Biochemist: A lysine on one of the target's strands stands out at this site, with acidic and basic binder side chains gathered around it. The target is a chemotaxis phosphatase CheX-like domain-containing protein from Geobacteraceae, and the binder is a nanobody, numbered sequentially along its chain.

Target sequence: MICKEILGQLNTTEEQLVELLDHDVREIFSTMVAAEISPSQPAVTVKKFKDCVTAMVGFAGNYNGMISINTPQKLAMAFASQMLGMEITECDDDVRDGLGEIANMIGGSFKHHFVTDGREVRLSTPSVISGDEYVMNVGSIPDTLTLMFEFNGENFMISVYLEAGE

Starting nanobody: QVQLQESGGGLVQAGDSLRLSCTTSGSTSRIIIMGWFRQAPGEEREFGASIARTGRTKYADSVKGRFTISRDNAKNTVYLQMNSLKAEDTAVYYCAADVTLRSSLDNDADYWGQGTQVTVSS

Backbone model:
Amino acid sequence: MICKEILGQLNTTEEQLVELLDHDVREIFSTMVAAEISPSQPAVTVKKFKDCVTAMVGFAGNYNGMISINTPQKLAMAFASQMLGMEITECDDDVRDGLGEIANMIGGSFKHHFVTDGREVRLSTPSVISGDEYVMNVGSIPDTLTLMFEFNGENFMISVYLEAGE
Amino acid sequence: QVQLQESGGGLVQAGDSLRLSCTTSGSTSRIIIMGWFRQAPGEEREFGASIARTGRTKYADSVKGRFTISRDNAKNTVYLQMNSLKAEDTAVYYCAADVTLRSSLDNDADYWGQGTQVTVSS
Repeated sequence: MICKEILGQLNTTEEQLVELLDHDVREIFSTMVAAEISPSQPAVTVKKFKDCVTAMVGFAGNYNGMISINTPQKLAMAFASQMLGMEITECDDDVRDGLGEIANMIGGSFKHHFVTDGREVRLSTPSVISGDEYVMNVGSIPDTLTLMFEFNGENFMISVYLEAGE
Repeated sequence: QVQLQESGGGLVQAGDSLRLSCTTSGSTSRIIIMGWFRQAPGEEREFGASIARTGRTKYADSVKGRFTISRDNAKNTVYLQMNSLKAEDTAVYYCAADVTLRSSLDNDADYWGQGTQVTVSS
């Protein structure tokens, strides 16, 4: 749940934020990945990952935060394959770079919606990890919103963490 | 913490139908996917069917067309409708649930029920 103070600073509601992210994420996947993903469903932030890839982009400025994409490696490979127009047979740097680019596009779209007079936010470059099995304490961060999507019968998640900035 | 409780097992004749139930309690909002596995005597536990939080279902080839998995969110219960049962369907049926993001439900699922016996006599 994103706290009401942050939502007030962004002049939005959690319901509007969910609707916005759902629309933007599905549009990015449709246009840039050529993938028609499901409508989102709200989810509790997941802590454990097996055979996954996680891409993260941070915000810093008038508000601080992070957007992360968490996806099984098989699905990340499918996304990269569709973006590059080629067969991908292993979770390599092309797969990680592809997911990082998706995270960057989502971060940019989010930033675009919430920049107003005198409020500026800078995006980090993407950080991408992949692994056999890992635990991330993203869900221990208050003010996190997680949306679950489906493509090719597999689930992936997008999480937004926000906090007040300077 | 999630708890799973199966019910509905028993002895039936070949060709009969049976419905299994799996009721969840505890931190059920964390569940991403649920499903049914089965283990025949002397065999490894094998996947039967799964249903994701999104409603997407998957079935093992051996049960496709005969078994139907469904969910009643109001009751925190997942069902397995088993039709046209065969002697080969005799097994202990286990409910499983994941709170871990992964490609598919497998034998390393986070939570398991104790199992319910299904016996199909010929």

Structural biologist: That lysine is the target's Lys50. Every structure and every effect on binding here comes from computation, not experiment. Each mutant is built on the incumbent, the best design so far, and compared with it.

Biochemist: What does Ser29→Pro + Leu101→Ile do, in CDR1 and CDR3?

Structural biologist: The model makes it much less likely to bind and finds no reliable placement. Ser29 only grazes the target's Val44, whereas Leu101 nestles against its Phe49, Cys52, Asn70, Pro72 and Asn155 and forms backbone hydrogen bonds with Lys48 and Lys50. Branching near the backbone might spoil that fit, or proline might distort CDR1.

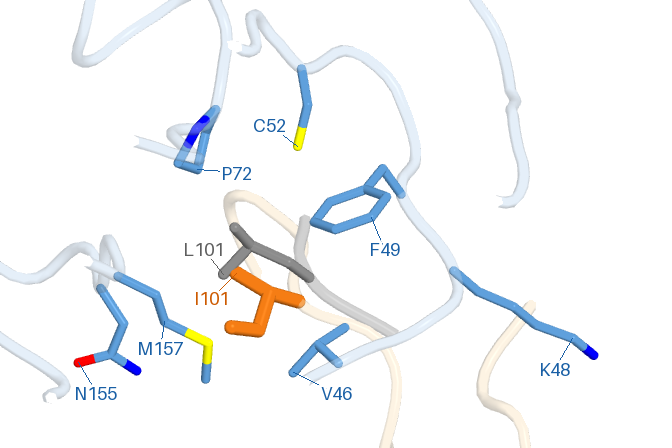
Leu101→Ile overlaid on the earlier pose near Phe49, Cys52 and Pro72, with the old side chain gray, the new one orange and target residues blue. These views use one predicted model apiece and draw its polar contacts as dashes; the text counts only contacts that most of the models share.

Biochemist: And Thr54→Asn, in CDR2?

Structural biologist: Its predicted chance of binding is about the same. Threonine touches and hydrogen-bonds to the target's Glu150, while asparagine only brushes Glu150 and Gln41. That bond seems dispensable here, and Thr54 stays.

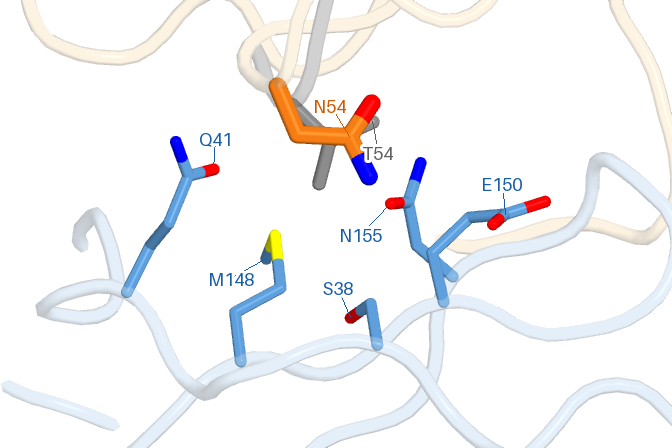
Thr54→Asn with the target's Gln41 and Glu150.

Biochemist: What about Ser103→Gly, in CDR3?

Structural biologist: Binding becomes far less likely, by the model, with no dependable pose. Glycine removes the hydroxyl that bonds to the target's Glu154 and may loosen the loop, either of which could matter in this background.

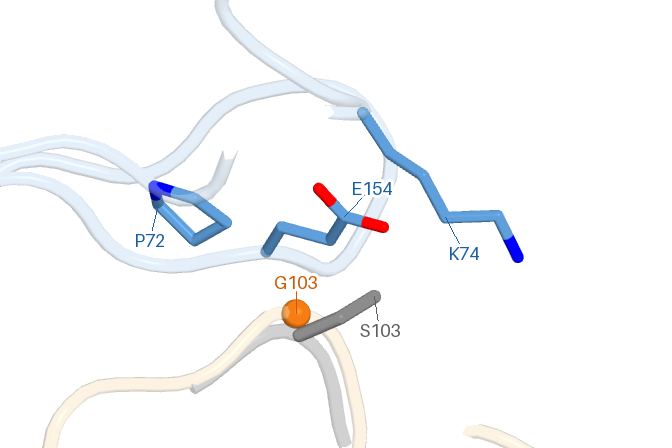
Ser103→Gly with the target's Pro72 and Glu154.

Biochemist: How does Thr57→Ala fare, in CDR2?

Structural biologist: It is about as likely to bind, by the model. Neither side chain keeps contact with the target. Elsewhere the binder's Asp106 loses its salt bridge to Lys50, apparently at little cost. The incumbent stands.

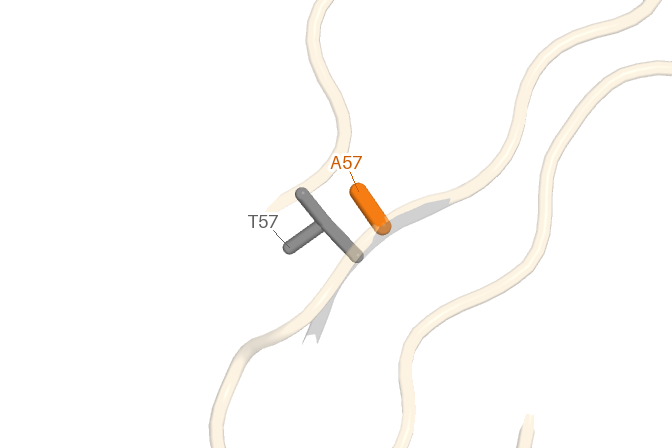
Thr57→Ala, with no target residue close enough to draw.

Biochemist: Take Thr100→Ile + Asp106→Asn, both in CDR3.

Structural biologist: The model rates this pair far less likely to bind and cannot place it convincingly. Thr100 rests against the target's Lys48 and Phe49, and Asp106 pairs with Lys50. Since the previous mutant tolerates losing that bridge, I suspect the larger, nonpolar isoleucine, but neither change is isolated.

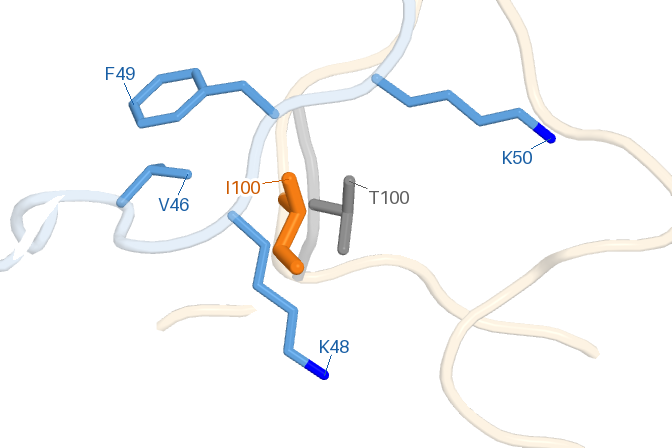
Thr100→Ile overlaid on the earlier pose near the target's Lys48 and Phe49.

Biochemist: What comes of Leu101→His + Asp108→Glu, in the same loop?

Structural biologist: Predicted binding is much less likely, and no trustworthy complex emerges. Histidine brings a polar ring to leucine's largely hydrophobic niche. Glutamate keeps the charge with which Asp108 bridges to Lys50, but lengthens its reach. Either could be responsible.

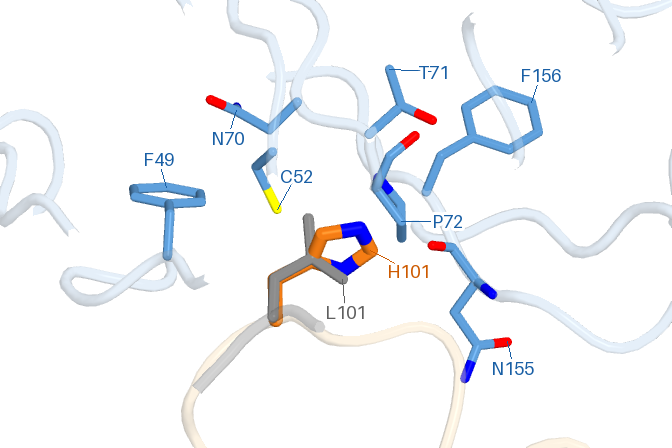
Leu101→His overlaid on the earlier pose near the target's Phe49, Cys52 and Asn70.

Biochemist: And Arg30→Lys, in CDR1?

Structural biologist: That mutant is far less likely to bind, by the model, and has no settled position. Arg30 lies against the target's Val44. Lysine keeps the charge but lacks the flat guanidinium group, though this modest contact hardly explains so large a drop.

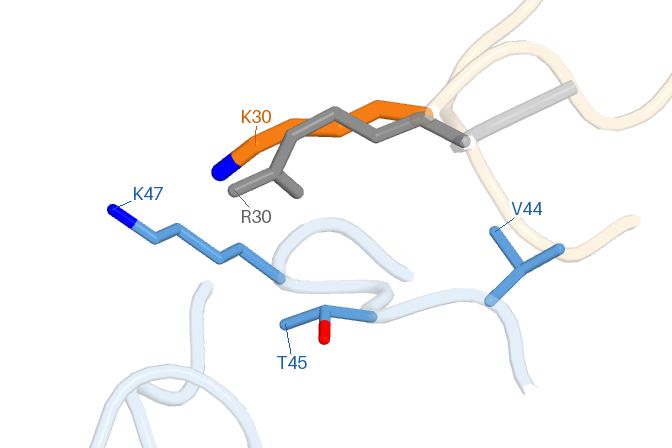
Arg30→Lys with the target's Val44, Thr45 and Lys47.

Biochemist: What happens with Leu101→Arg + Arg102→Asn?

Structural biologist: The modelled likelihood of binding falls sharply, leaving no credible pose. Asparagine would remove the like-charge pairing of the binder's Arg102 with the target's Lys50, but perhaps their packing too. Arginine at 101 would push a charge toward the target's Phe49, which is plausibly costly. The effects cannot be separated.

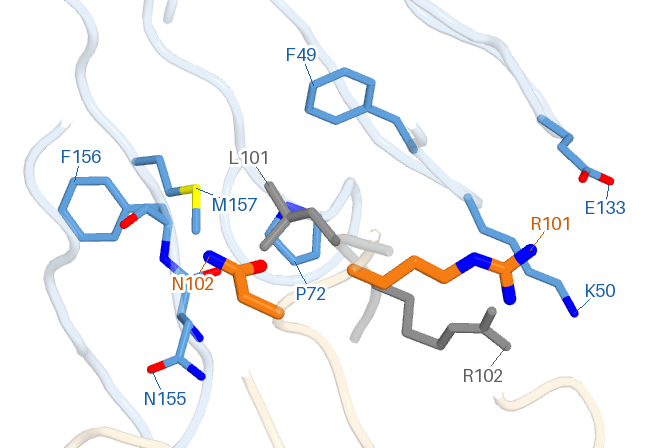
Leu101→Arg + Arg102→Asn overlaid on the earlier pose near the target's Phe49, Lys50 and Pro72.

Biochemist: How about Ala52→Leu + Ser103→Gly, in CDR2 and CDR3?

Structural biologist: This one is more likely to bind, by the model, and becomes the incumbent. Ala52 scarcely reaches the target's Asn155, but leucine extends onto its Gly153 and Glu154. Gly103 gives up the hydrogen bond to Glu154, while the binder's Leu101 loses touch with Pro72 and its Asp106 with Lys50. Because glycine alone fares badly, leucine's added packing probably more than compensates. Leucine without the glycine is untested.

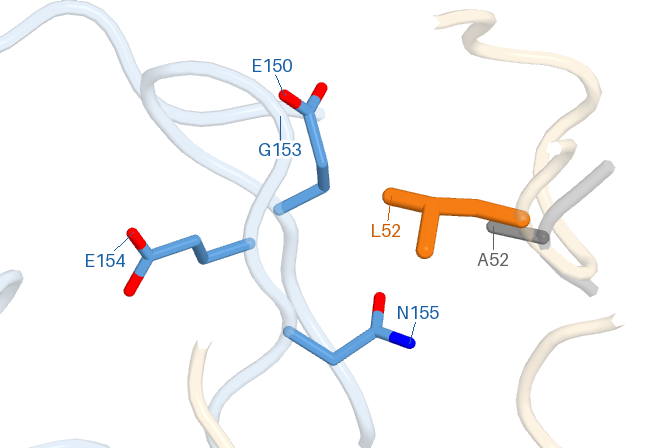
Ala52→Leu with the target's Gly153, Glu154 and Asn155.

Biochemist: What does Val99→Tyr do, in CDR3?

Structural biologist: It leaves the nanobody much less likely to bind, by the model, with no clear docking position. Valine only skims the target's Val46. A large aromatic ring may crowd that edge or reshape the loop.

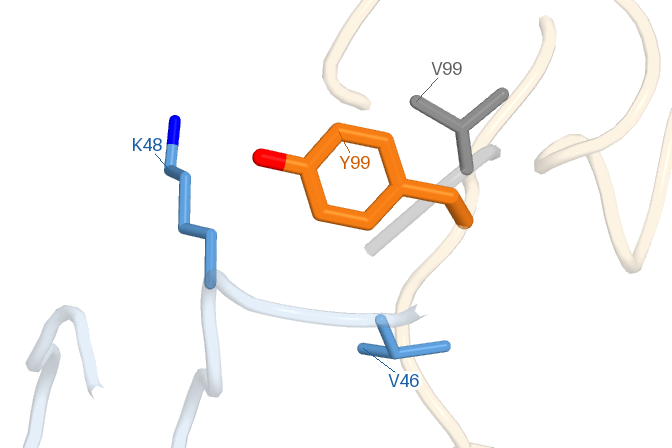
Val99→Tyr with the target's Val46 and Lys48.

Biochemist: And Arg102→Asp?

Structural biologist: The model finds binding far less likely and offers no reliable pose. An acid beside the target's Lys50 sounds preferable to another positive charge, but Arg102 also lies against that lysine. Both short replacements tried here appear in poorly rated mutants, so the long side chain may matter more than the repulsion.

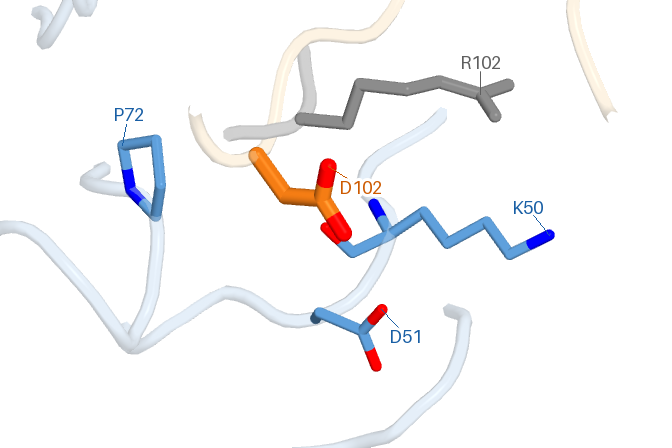
Arg102→Asp overlaid on the earlier pose near the target's Lys50 and Asp51.

Biochemist: What of Ile32→Phe + Leu101→Phe, in CDR1 and CDR3?

Structural biologist: The predicted odds of binding hardly move. Phe32 keeps the target's Val46 and adds Met148. Phe101 retains the backbone bonds and trades the target's Asn70 for Val46, Pro72, Phe156 and Met157. Meanwhile the binder's Leu52 shifts from Gly153 to Met148, and its Arg56 swaps packing against Glu150 for hydrogen bonds to Ser38 and the Pro39 backbone. The niche evidently accepts a nonpolar ring in this combination, but neither change is kept.

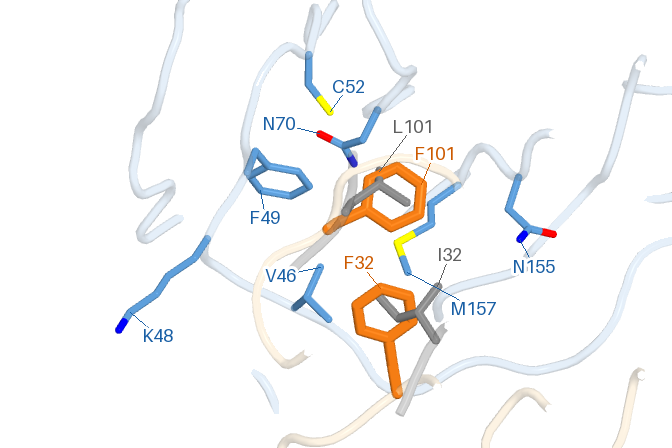
Ile32→Phe + Leu101→Phe with the target's Val46, Phe49 and Met157.

Biochemist: How does Thr57→Ala fare on the present incumbent?

Structural biologist: Here it makes binding more likely, by the model, and is carried forward. Position 57 still has no lasting target contact, although the binder's Leu101 now reaches the target's Met157. The effect is presumably indirect, and the contacts do not really explain it.

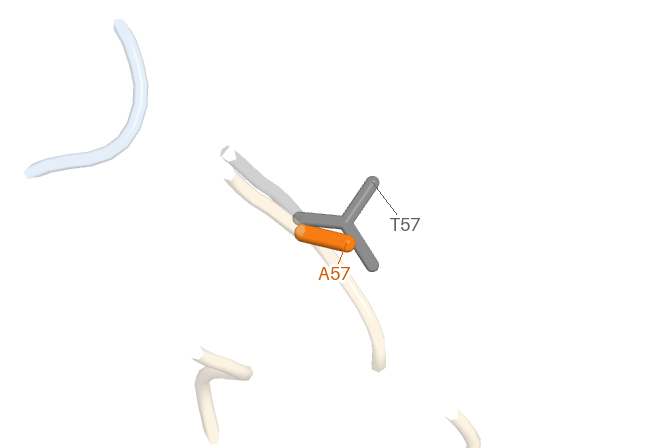
Thr57→Ala, with no target residue near enough to show.

Biochemist: And Asp108→Gly?

Structural biologist: By the model, it is much less likely to bind, with no convincing complex. Glycine removes the salt bridge to the target's Lys50, which may matter all the more with Asp106 already disengaged. Extra loop flexibility could contribute.

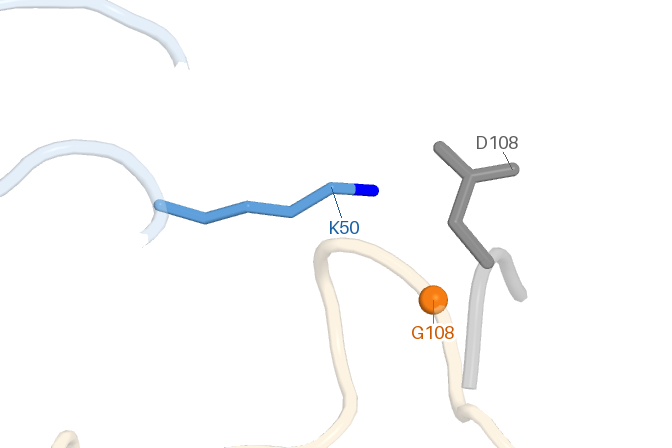
Asp108→Gly overlaid on the earlier pose near the target's Lys50.

Biochemist: What about Gly103→Tyr?

Structural biologist: Its predicted chance of binding drops steeply, and its placement is uncertain. Glycine sits just within reach of the target's Pro72 and Glu154. Serine and glycine each serve in some background, so tyrosine is probably too bulky.

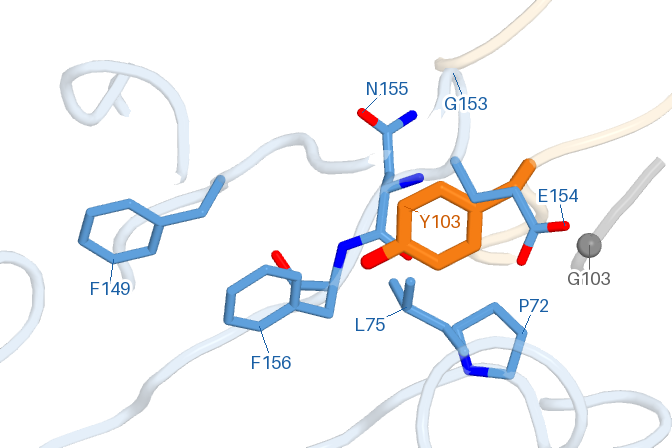
Gly103→Tyr overlaid on the earlier pose near the target's Pro72 and Glu154.

Biochemist: What does Thr54→Asn do in this background?

Structural biologist: The model now rates it more likely to bind, making it the incumbent. Thr54 by this point only brushes the target's Gln41 and Glu150. Asn54 hydrogen-bonds to Glu150 and the Pro39 backbone, and lies against Ser40, bonding backbone to backbone. The binder's Ile31 and Ile32 gain backbone hydrogen bonds to Gln41 and Asn155, respectively, and its Arg53 meets Gln41, though Leu101 leaves Met157. An amide can both donate and accept hydrogen bonds, and the intervening changes may position it to exploit that.

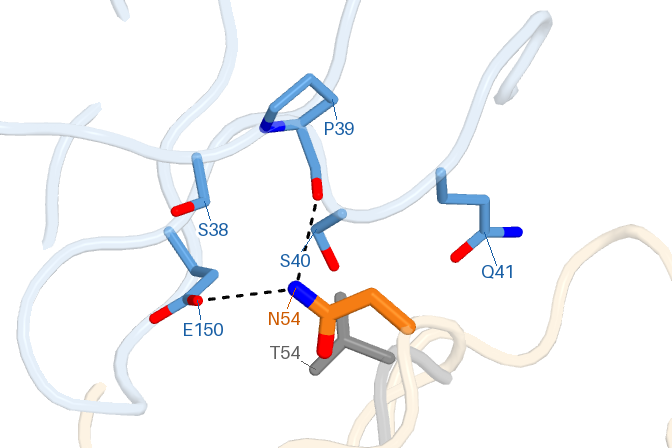
Thr54→Asn with the target's Pro39, Ser40, Gln41 and Glu150.

Biochemist: Which design comes out best overall?

Structural biologist: The one carrying Ala52→Leu + Thr54→Asn + Thr57→Ala + Ser103→Gly. By the model, it is far more likely to bind than the start, and its interface is predicted with confidence.

Final nanobody: QVQLQESGGGLVQAGDSLRLSCTTSGSTSRIIIMGWFRQAPGEEREFGASILRNGRAKYADSVKGRFTISRDNAKNTVYLQMNSLKAEDTAVYYCAADVTLRGSLDNDADYWGQGTQVTVSS

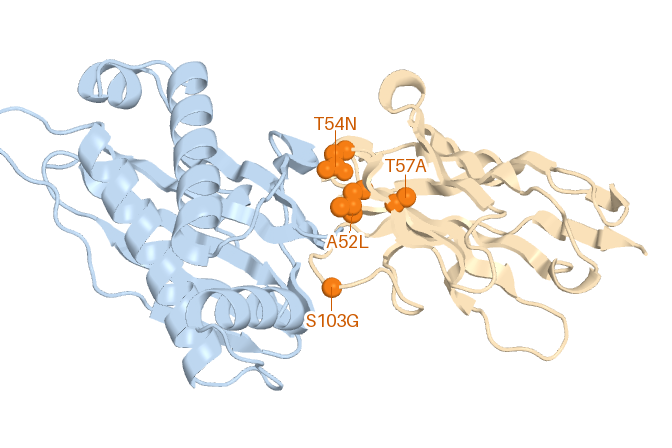
The whole final complex, with the target pale blue, the binder pale orange and side chains that differ from the start as orange spheres.

Biochemist: So what does this target want from a binder?

Structural biologist: In CDR3, the predictions favor leucine at 101, or possibly phenylalanine, in the niche by the target's Phe49 and Cys52, with backbone bonds to Lys48 and Lys50. They favor keeping the binder's Thr100 beside it, with Arg102 lying against Lys50 and Asp108 pairing with that lysine's charge.

In CDR2, they favor hydrophobic Leu52 against the target's Glu150, Gly153 and Asn155, and the Asn54 amide between Pro39 and Glu150. The binder's basic Arg56 and Lys58 form salt bridges with Glu150 and Glu154, respectively, while the CDR1 backbone bonds to Gln41 and Asn155.

They disfavor tyrosine's bulk at binder positions 99 and 103, aspartate at 102, glycine at 108 and lysine at 30. Polar or charged residues at 101 look risky, though they appear only in paired changes. Background matters too: Gly103 is favored only alongside Leu52, and Ala57 and Asn54 bring predicted gains only once that pair is in place.